# Reading a nanobody interface, replacement by replacement

The target, a bacterial AlpA family phage regulatory protein: MSELRLYRLADIIGDKKQGIKPIIPVGRSSWYRGVQDGRYPKPVMLTKATPAWRSDEIDALIEKVSQESAAQR

The starting nanobody: EVQLVESGGGLVQTGGSLRLSCTASGSLSSLLLIGWYRQVPGTQYELVAGITFSGRLRYEDSVKGRFTISRDNAKNTLYLQMNSLKPEDTGMYYCAGLLFRDFRNSWGQGTQVTVSS

Predicted complex (target, then binder):
Amino acid sequence: MSELRLYRLADIIGDKKQGIKPIIPVGRSSWYRGVQDGRYPKPVMLTKATPAWRSDEIDALIEKVSQESAAQR
Amino acid sequence: EVQLVESGGGLVQTGGSLRLSCTASGSLSSLLLIGWYRQVPGTQYELVAGITFSGRLRYEDSVKGRFTISRDNAKNTLYLQMNSLKPEDTGMYYCAGLLFRDFRNSWGQGTQVTVSS
Repeated sequence: MSELRLYRLADIIGDKKQGIKPIIPVGRSSWYRGVQDGRYPKPVMLTKATPAWRSDEIDALIEKVSQESAAQR
Repeated sequence: EVQLVESGGGLVQTGGSLRLSCTASGSLSSLLLIGWYRQVPGTQYELVAGITFSGRLRYEDSVKGRFTISRDNAKNTLYLQMNSLKPEDTGMYYCAGLLFRDFRNSWGQGTQVTVSS
């Protein structure tokens, strides 16, 4: 199976200046609102100021989105 | 836009095997999730097996140990090897890919799997 990876915010929502394609194409404010509301996973803090997100939790979010799309088919 | 085409369905007896194939018009590696859904009459579409963006494999509990999902990125082809088939596996099987741009699955046309007792 794939190794656990930690994503930083730019890895998740993308960064046009750095040429990073989003996984979840939402804005920074929308992402953190979703984290606060429990719609998106909470971060692991690498330092007091450096959030990161577990790749397995991001995969679970992706699967949930796919299943919700299938339910509306 | 990704177009998906399934093949490999058919009629098979209980205990038999089938291999489903799904060929994509675009790169499979650009999808957030690629997998197989099935619809059993009277139920919702259910994800049977999938490969996530990070490469993790996901299986529905009822097929674990019997079904194997795999992909060949060079051929843009997704496979589902189905062994030890049961009548309960009967249904329409769809290849589906989740696109990151609009968070909607793209679907193939479906291929019928019928398992006789």

The site spans a helical stretch of the target, including Asp59, Ile62, Glu63, Val65 and Ser66, and a loop carrying Ile23, Ile24 and Pro25. The nanobody meets it with its three CDR loops and part of its framework, numbered here sequentially along the chain.

All structures and binding effects are computed, and none is measured. Each step alters the parent, the best nanobody so far.

## Step 1

Problem. CDR3's Asn105 hydrogen-bonds to the target's Ser66 and Ser69. What does glutamine in its place do?

Solution. The variant ranks about level with the parent, which stays. Gln105 bonds to Ser69 and the backbones of Ser66 and Ala70, but the nanobody's Tyr37 loses its hydrogen bonds. Gains and losses may cancel.

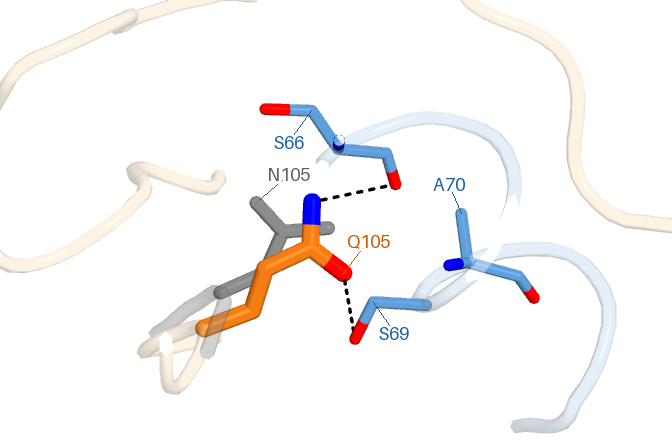
Glutamine (orange) in place of Asn105 (gray), with the target's Ser66, Ser69 and Ala70 (blue). Throughout, dashed lines are the polar contacts of just the one model drawn; some don't hold up in repeat predictions, and the text doesn't count them.

## Step 2

Problem. CDR2's Ser54 hydrogen-bonds to the target's Asp59, while CDR3's Phe103 rests on Ile24, Pro25 and Val65. How do arginine at 54 and leucine at 103 fare together?

Solution. The pair is predicted to bind more tightly and becomes the parent. Arg54 forms a salt bridge with Asp59 and hydrogen-bonds to Tyr7 and the Glu3 backbone, despite the target's like-charged Arg5 nearby. The nanobody's Arg56 loses its own bridge to Asp59, and Leu103 keeps Ile24 and Pro25. Arginine's reach plausibly helps, though neither replacement is tested alone.

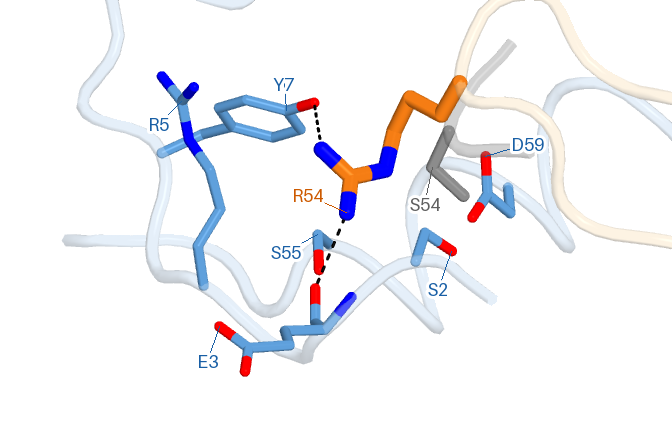
Arginine in place of Ser54, with the target's Glu3, Arg5, Tyr7 and Asp59.

## Step 3

Problem. CDR1's Leu33 lies against the target's Ile62 and Glu63, and CDR3's Leu98 against Ile62, Val65 and Ser66. What follows from alanine at 33 and serine at 98?

Solution. The variant scores far below the parent, with no reliable binding arrangement. Shrinking both leucines probably uncovers the helix's nonpolar surface, though their shares cannot be separated.

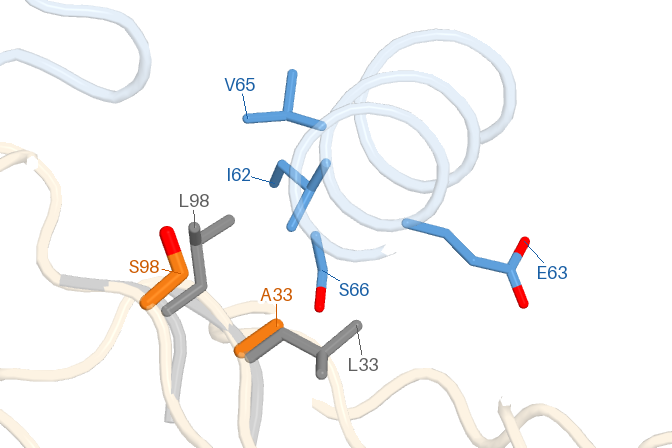
Ala33 and Ser98 laid onto the parent's pose, with the target's Ile62, Glu63, Val65 and Ser66.

## Step 4

Problem. Leu33 touches both the target's nonpolar Ile62 and its acidic Glu63. How does arginine in its place compare?

Solution. It is far inferior by the score, and its placement is uncertain. Glu63 already pairs with the nanobody's Arg58, so another charge may offer little while spoiling the packing on Ile62.

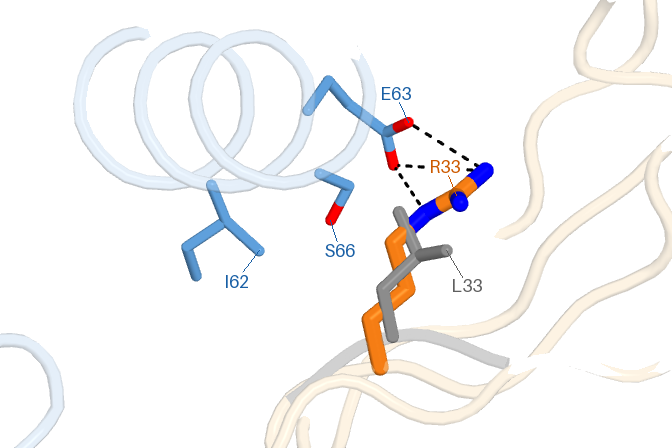
Arginine in place of Leu33, with the target's Ile62, Glu63 and Ser66.

## Step 5

Problem. Leu98 covers the target's Ile62, Val65 and Ser66. What happens with lysine in its place?

Solution. Binding is predicted to weaken greatly, and no convincing complex emerges. Burying a charge against this largely nonpolar patch is probably costly.

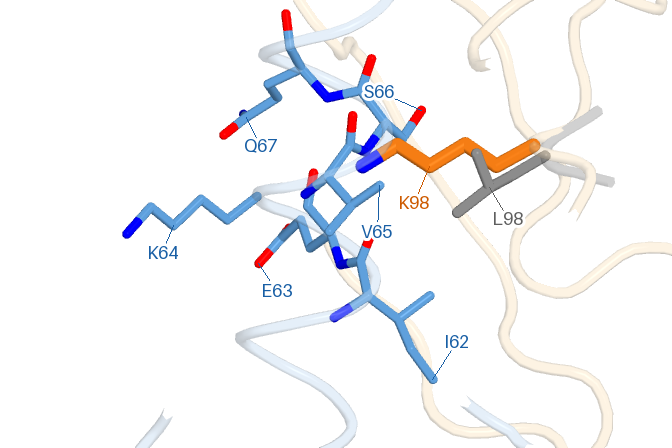
Lysine in place of Leu98, laid onto the parent's pose, with target residues Ile62 through Gln67.

## Step 6

Problem. CDR1's Leu32 contacts the target's Ile23 and Ile62. What is the effect of phenylalanine in its place?

Solution. The variant ranks far worse and cannot be positioned with confidence. The ring is hydrophobic too, but may be too bulky for the space by these isoleucines.

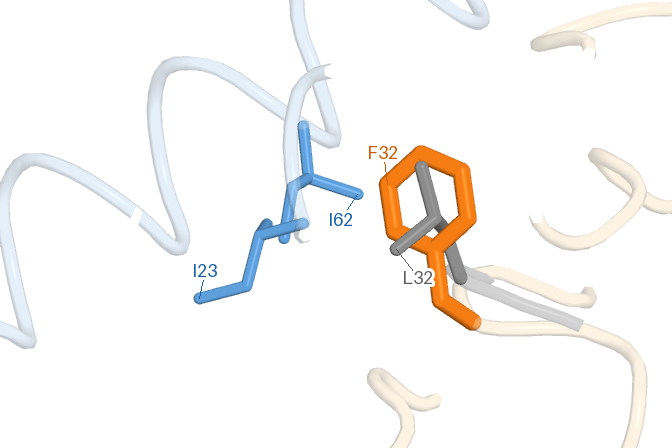
Phenylalanine in place of Leu32, laid onto the parent's pose, with the target's Ile23 and Ile62.

## Step 7

Problem. What about glycine in place of Leu32, removing the side chain that meets those same isoleucines?

Solution. It also scores far below the parent, without a dependable pose. Glycine may leave a gap and loosen CDR1. Together, the two results suggest a need for leucine's intermediate size.

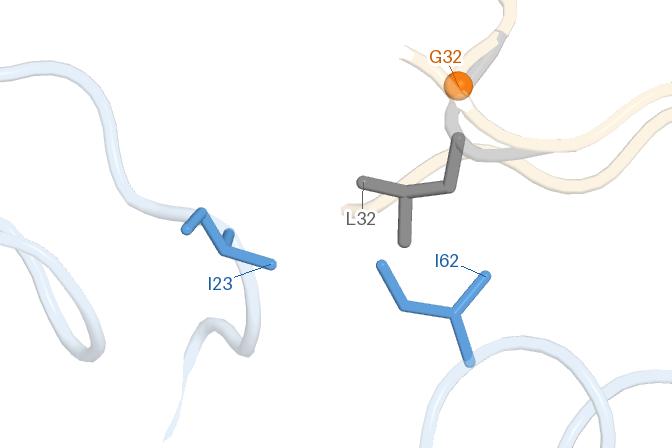
Glycine in place of Leu32, laid onto the parent's pose, with the target's Ile23 and Ile62.

## Step 8

Problem. Isoleucine has the same atoms as leucine. How does it fare in place of Leu98, against the target's Ile62, Val65 and Ser66?

Solution. It is predicted to bind far more weakly, with no settled arrangement. Isoleucine branches closer to the backbone, so shape apparently matters here as well as hydrophobicity.

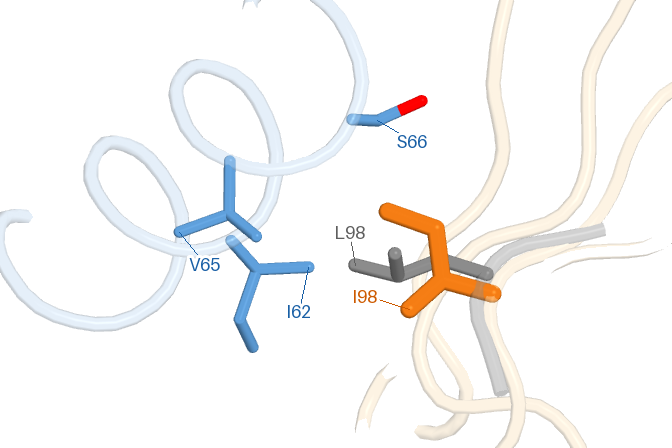
Isoleucine in place of Leu98, laid onto the parent's pose, with the target's Ile62, Val65 and Ser66.

## Step 9

Problem. Leu33 and Leu98 share the target's Ile62. What comes of tyrosine at 33 with valine at 98?

Solution. The pair ranks far worse and yields no trustworthy complex. Valine branches early, like isoleucine, and tyrosine may crowd the helix; either or both could be responsible.

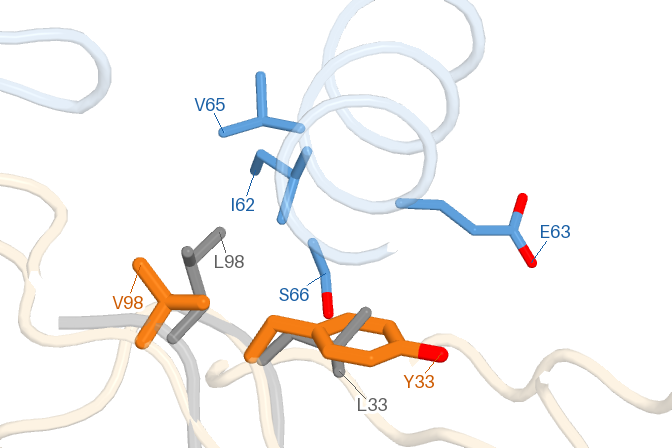
Tyr33 and Val98 laid onto the parent's pose, with the target's Ile62, Glu63, Val65 and Ser66.

## Step 10

Problem. Leu33 packs against the target's Ile62 and Glu63, while Arg54 bonds to Glu3, Tyr7 and Asp59. How do serine at 33 and phenylalanine at 54 compare?

Solution. The variant is inferior by the score. Ser33 only grazes the helix. Phe54 lies against Tyr7, Ser55, Ile58 and Asp59, keeping a backbone hydrogen bond to Asp59 but no salt bridge. The nanobody's Leu32 also loses Ile62, and Tyr37 loses two hydrogen bonds. Thinner packing and lost charge pairing could both contribute.

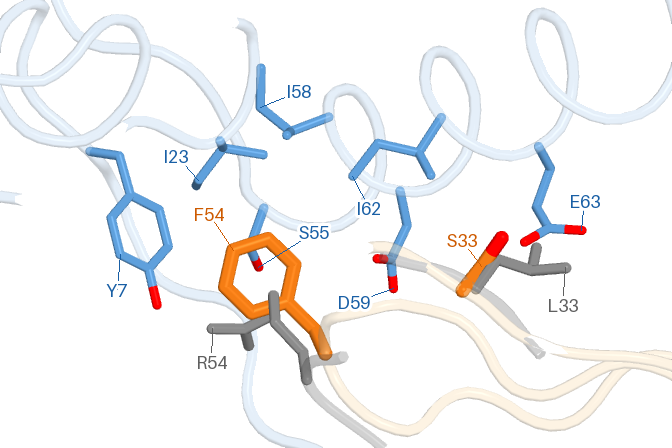
Ser33 and Phe54, with the target's Tyr7, Ser55, Ile58, Asp59, Ile62 and Glu63.

## Step 11

Problem. Leu103 sits on the target's Ile24 and Pro25. What does threonine in its place do?

Solution. It is predicted to weaken binding sharply, leaving the docking unresolved. A shorter, partly polar side chain probably covers this nonpolar loop poorly.

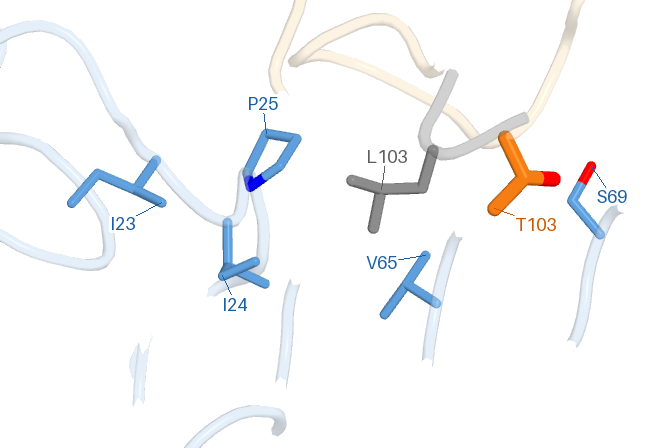
Threonine in place of Leu103, laid onto the parent's pose, with the target's Ile24, Pro25 and Val65.

## Step 12

Problem. Leu103 meets the target's Ile24 and Pro25, and Asn105 bonds to Ser66 and Ser69. What if arginine takes the place of both?

Solution. The variant scores far below the parent, with no credible pose. Neither set of partners offers an acid, which may leave both new charges uncompensated.

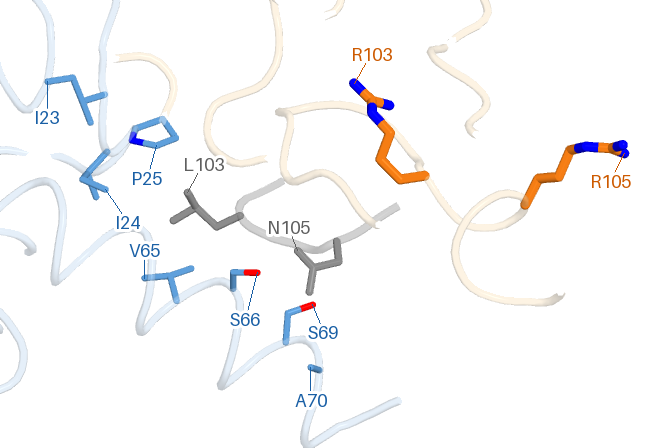
Arg103 and Arg105 laid onto the parent's pose, with the target's Ile24, Pro25, Ser66 and Ser69.

## Step 13

Problem. CDR2's Arg56 leans on the target's Asp59. How does serine in its place fare?

Solution. It is superior by the score and becomes the parent. Ser56 also packs against Asp59, so the contacts do not explain the gain. With Arg54 holding the salt bridge, dropping a neighboring positive charge may ease repulsion.

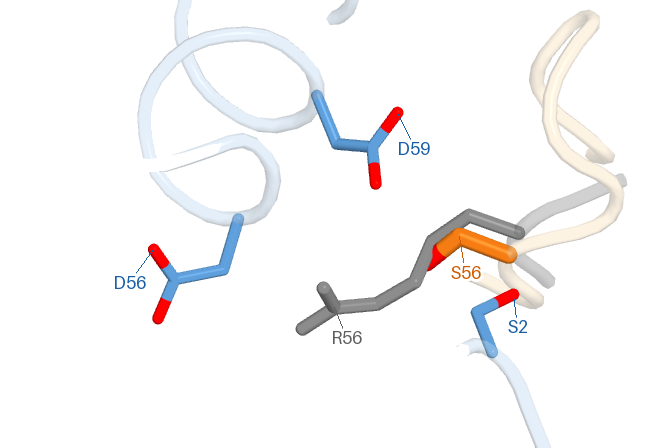
Serine in place of Arg56, with the target's Ser2, Asp56 and Asp59.

## Step 14

Problem. CDR3's Arg104 only brushes the target's Ser69 and Gln72. What follows from glycine in its place?

Solution. The variant ranks far worse, and its pose is unreliable. Such faint contacts cannot account for this; glycine may make CDR3 too flexible.

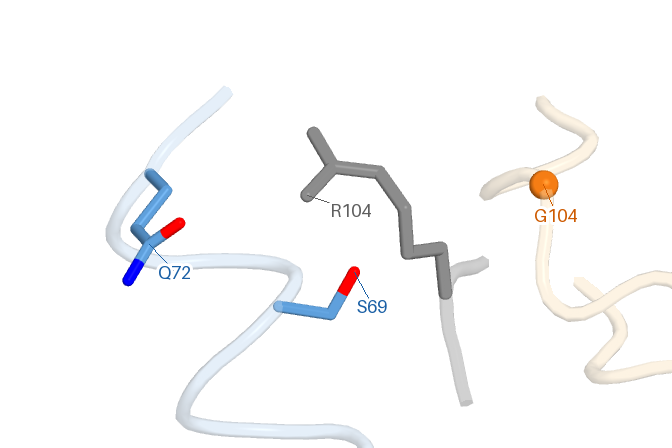
Glycine in place of Arg104, laid onto the parent's pose, with the target's Ser69 and Gln72.

## Step 15

Problem. CDR3's Phe100 lightly touches the target's Pro22, Ile23 and Pro25. What is the effect of proline in its place?

Solution. It is predicted to strengthen binding and is carried forward. Pro100 merely skims Pro25, so added contact is an unlikely cause. Proline restricts the backbone and may steady the loop in a suitable shape.

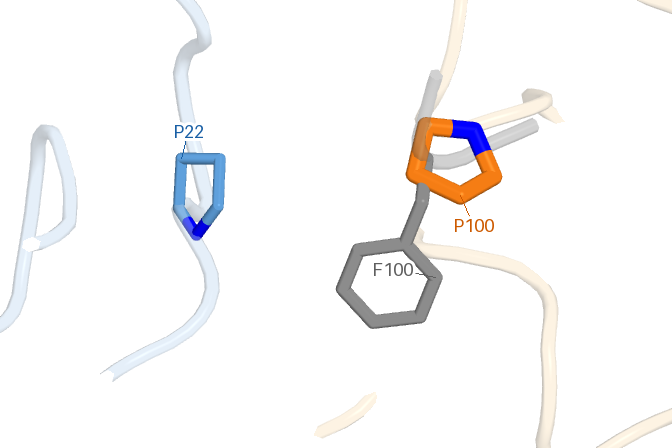
Proline in place of Phe100, with the target's Pro22.

## Step 16

Problem. Arg54 now hydrogen-bonds to the target's Glu3 backbone, Tyr7 and Ser55, and bridges to Asp59. How does histidine in its place compare?

Solution. It scores below the parent. His54 packs on Tyr7 and Asp59 and hydrogen-bonds to the latter, but the salt bridge and other bonds disappear. Shorter and mostly neutral, histidine probably cannot match arginine's network.

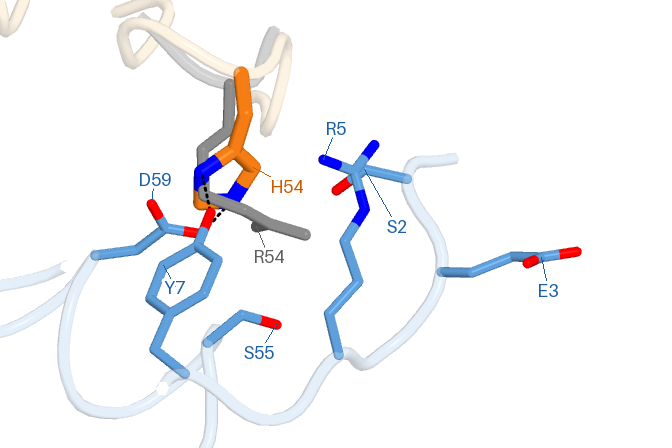
Histidine in place of Arg54, with the target's Glu3, Tyr7, Ser55 and Asp59.

## Step 17

Problem. CDR3's Arg101 scarcely reaches the target's Pro25, while Leu103 now covers Ile24, Pro25 and Val65. What comes of methionine at 101 with arginine at 103?

Solution. The pair is predicted to bind far more weakly, with no clear docking. Charge on the nonpolar patch is a likely cause, as in step 12, but Arg103 is never tested alone.

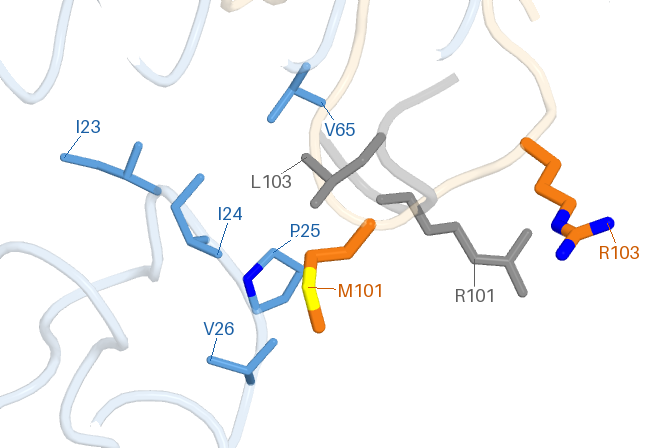
Met101 and Arg103 laid onto the parent's pose, with the target's Ile23, Ile24, Pro25 and Val65.

## What this target wants

The best design, from step 15: EVQLVESGGGLVQTGGSLRLSCTASGSLSSLLLIGWYRQVPGTQYELVAGITFRGSLRYEDSVKGRFTISRDNAKNTLYLQMNSLKPEDTGMYYCAGLLPRDLRNSWGQGTQVTVSS

It carries Arg54, Ser56, Pro100 and Leu103 and ranks far better than the start. Its predicted interface is moderately confident.

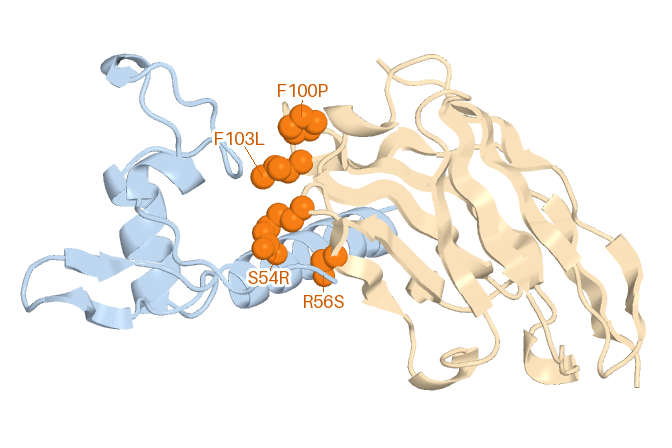
The final complex, with the target pale blue, the nanobody pale orange and the changed side chains as orange spheres.

The predictions favor leucines at nanobody positions 33, 98 and 103, covering the target's Ile62, Val65, Ile24 and Pro25. They also favor keeping Leu32, although it makes no clear contact in the final model.

For the target's acids, they favor one arginine each: Arg54 for Asp59, with a small serine nearby at 56, and Arg58 for Glu63. Asparagine or glutamine at nanobody position 105 suits the target's Ser66 and Ser69. Framework residues Tyr37, Tyr45, Leu47 and Trp107, never varied, extend the contact along the helix toward the target's Arg73.

Within CDR3, the predictions favor proline at 100 and disfavor glycine at 104, suggesting that loop shape matters even where contact is faint. Above all, they argue against adding charge over the nonpolar patches, or shrinking, enlarging or rebranching the leucines at 32, 33 and 98.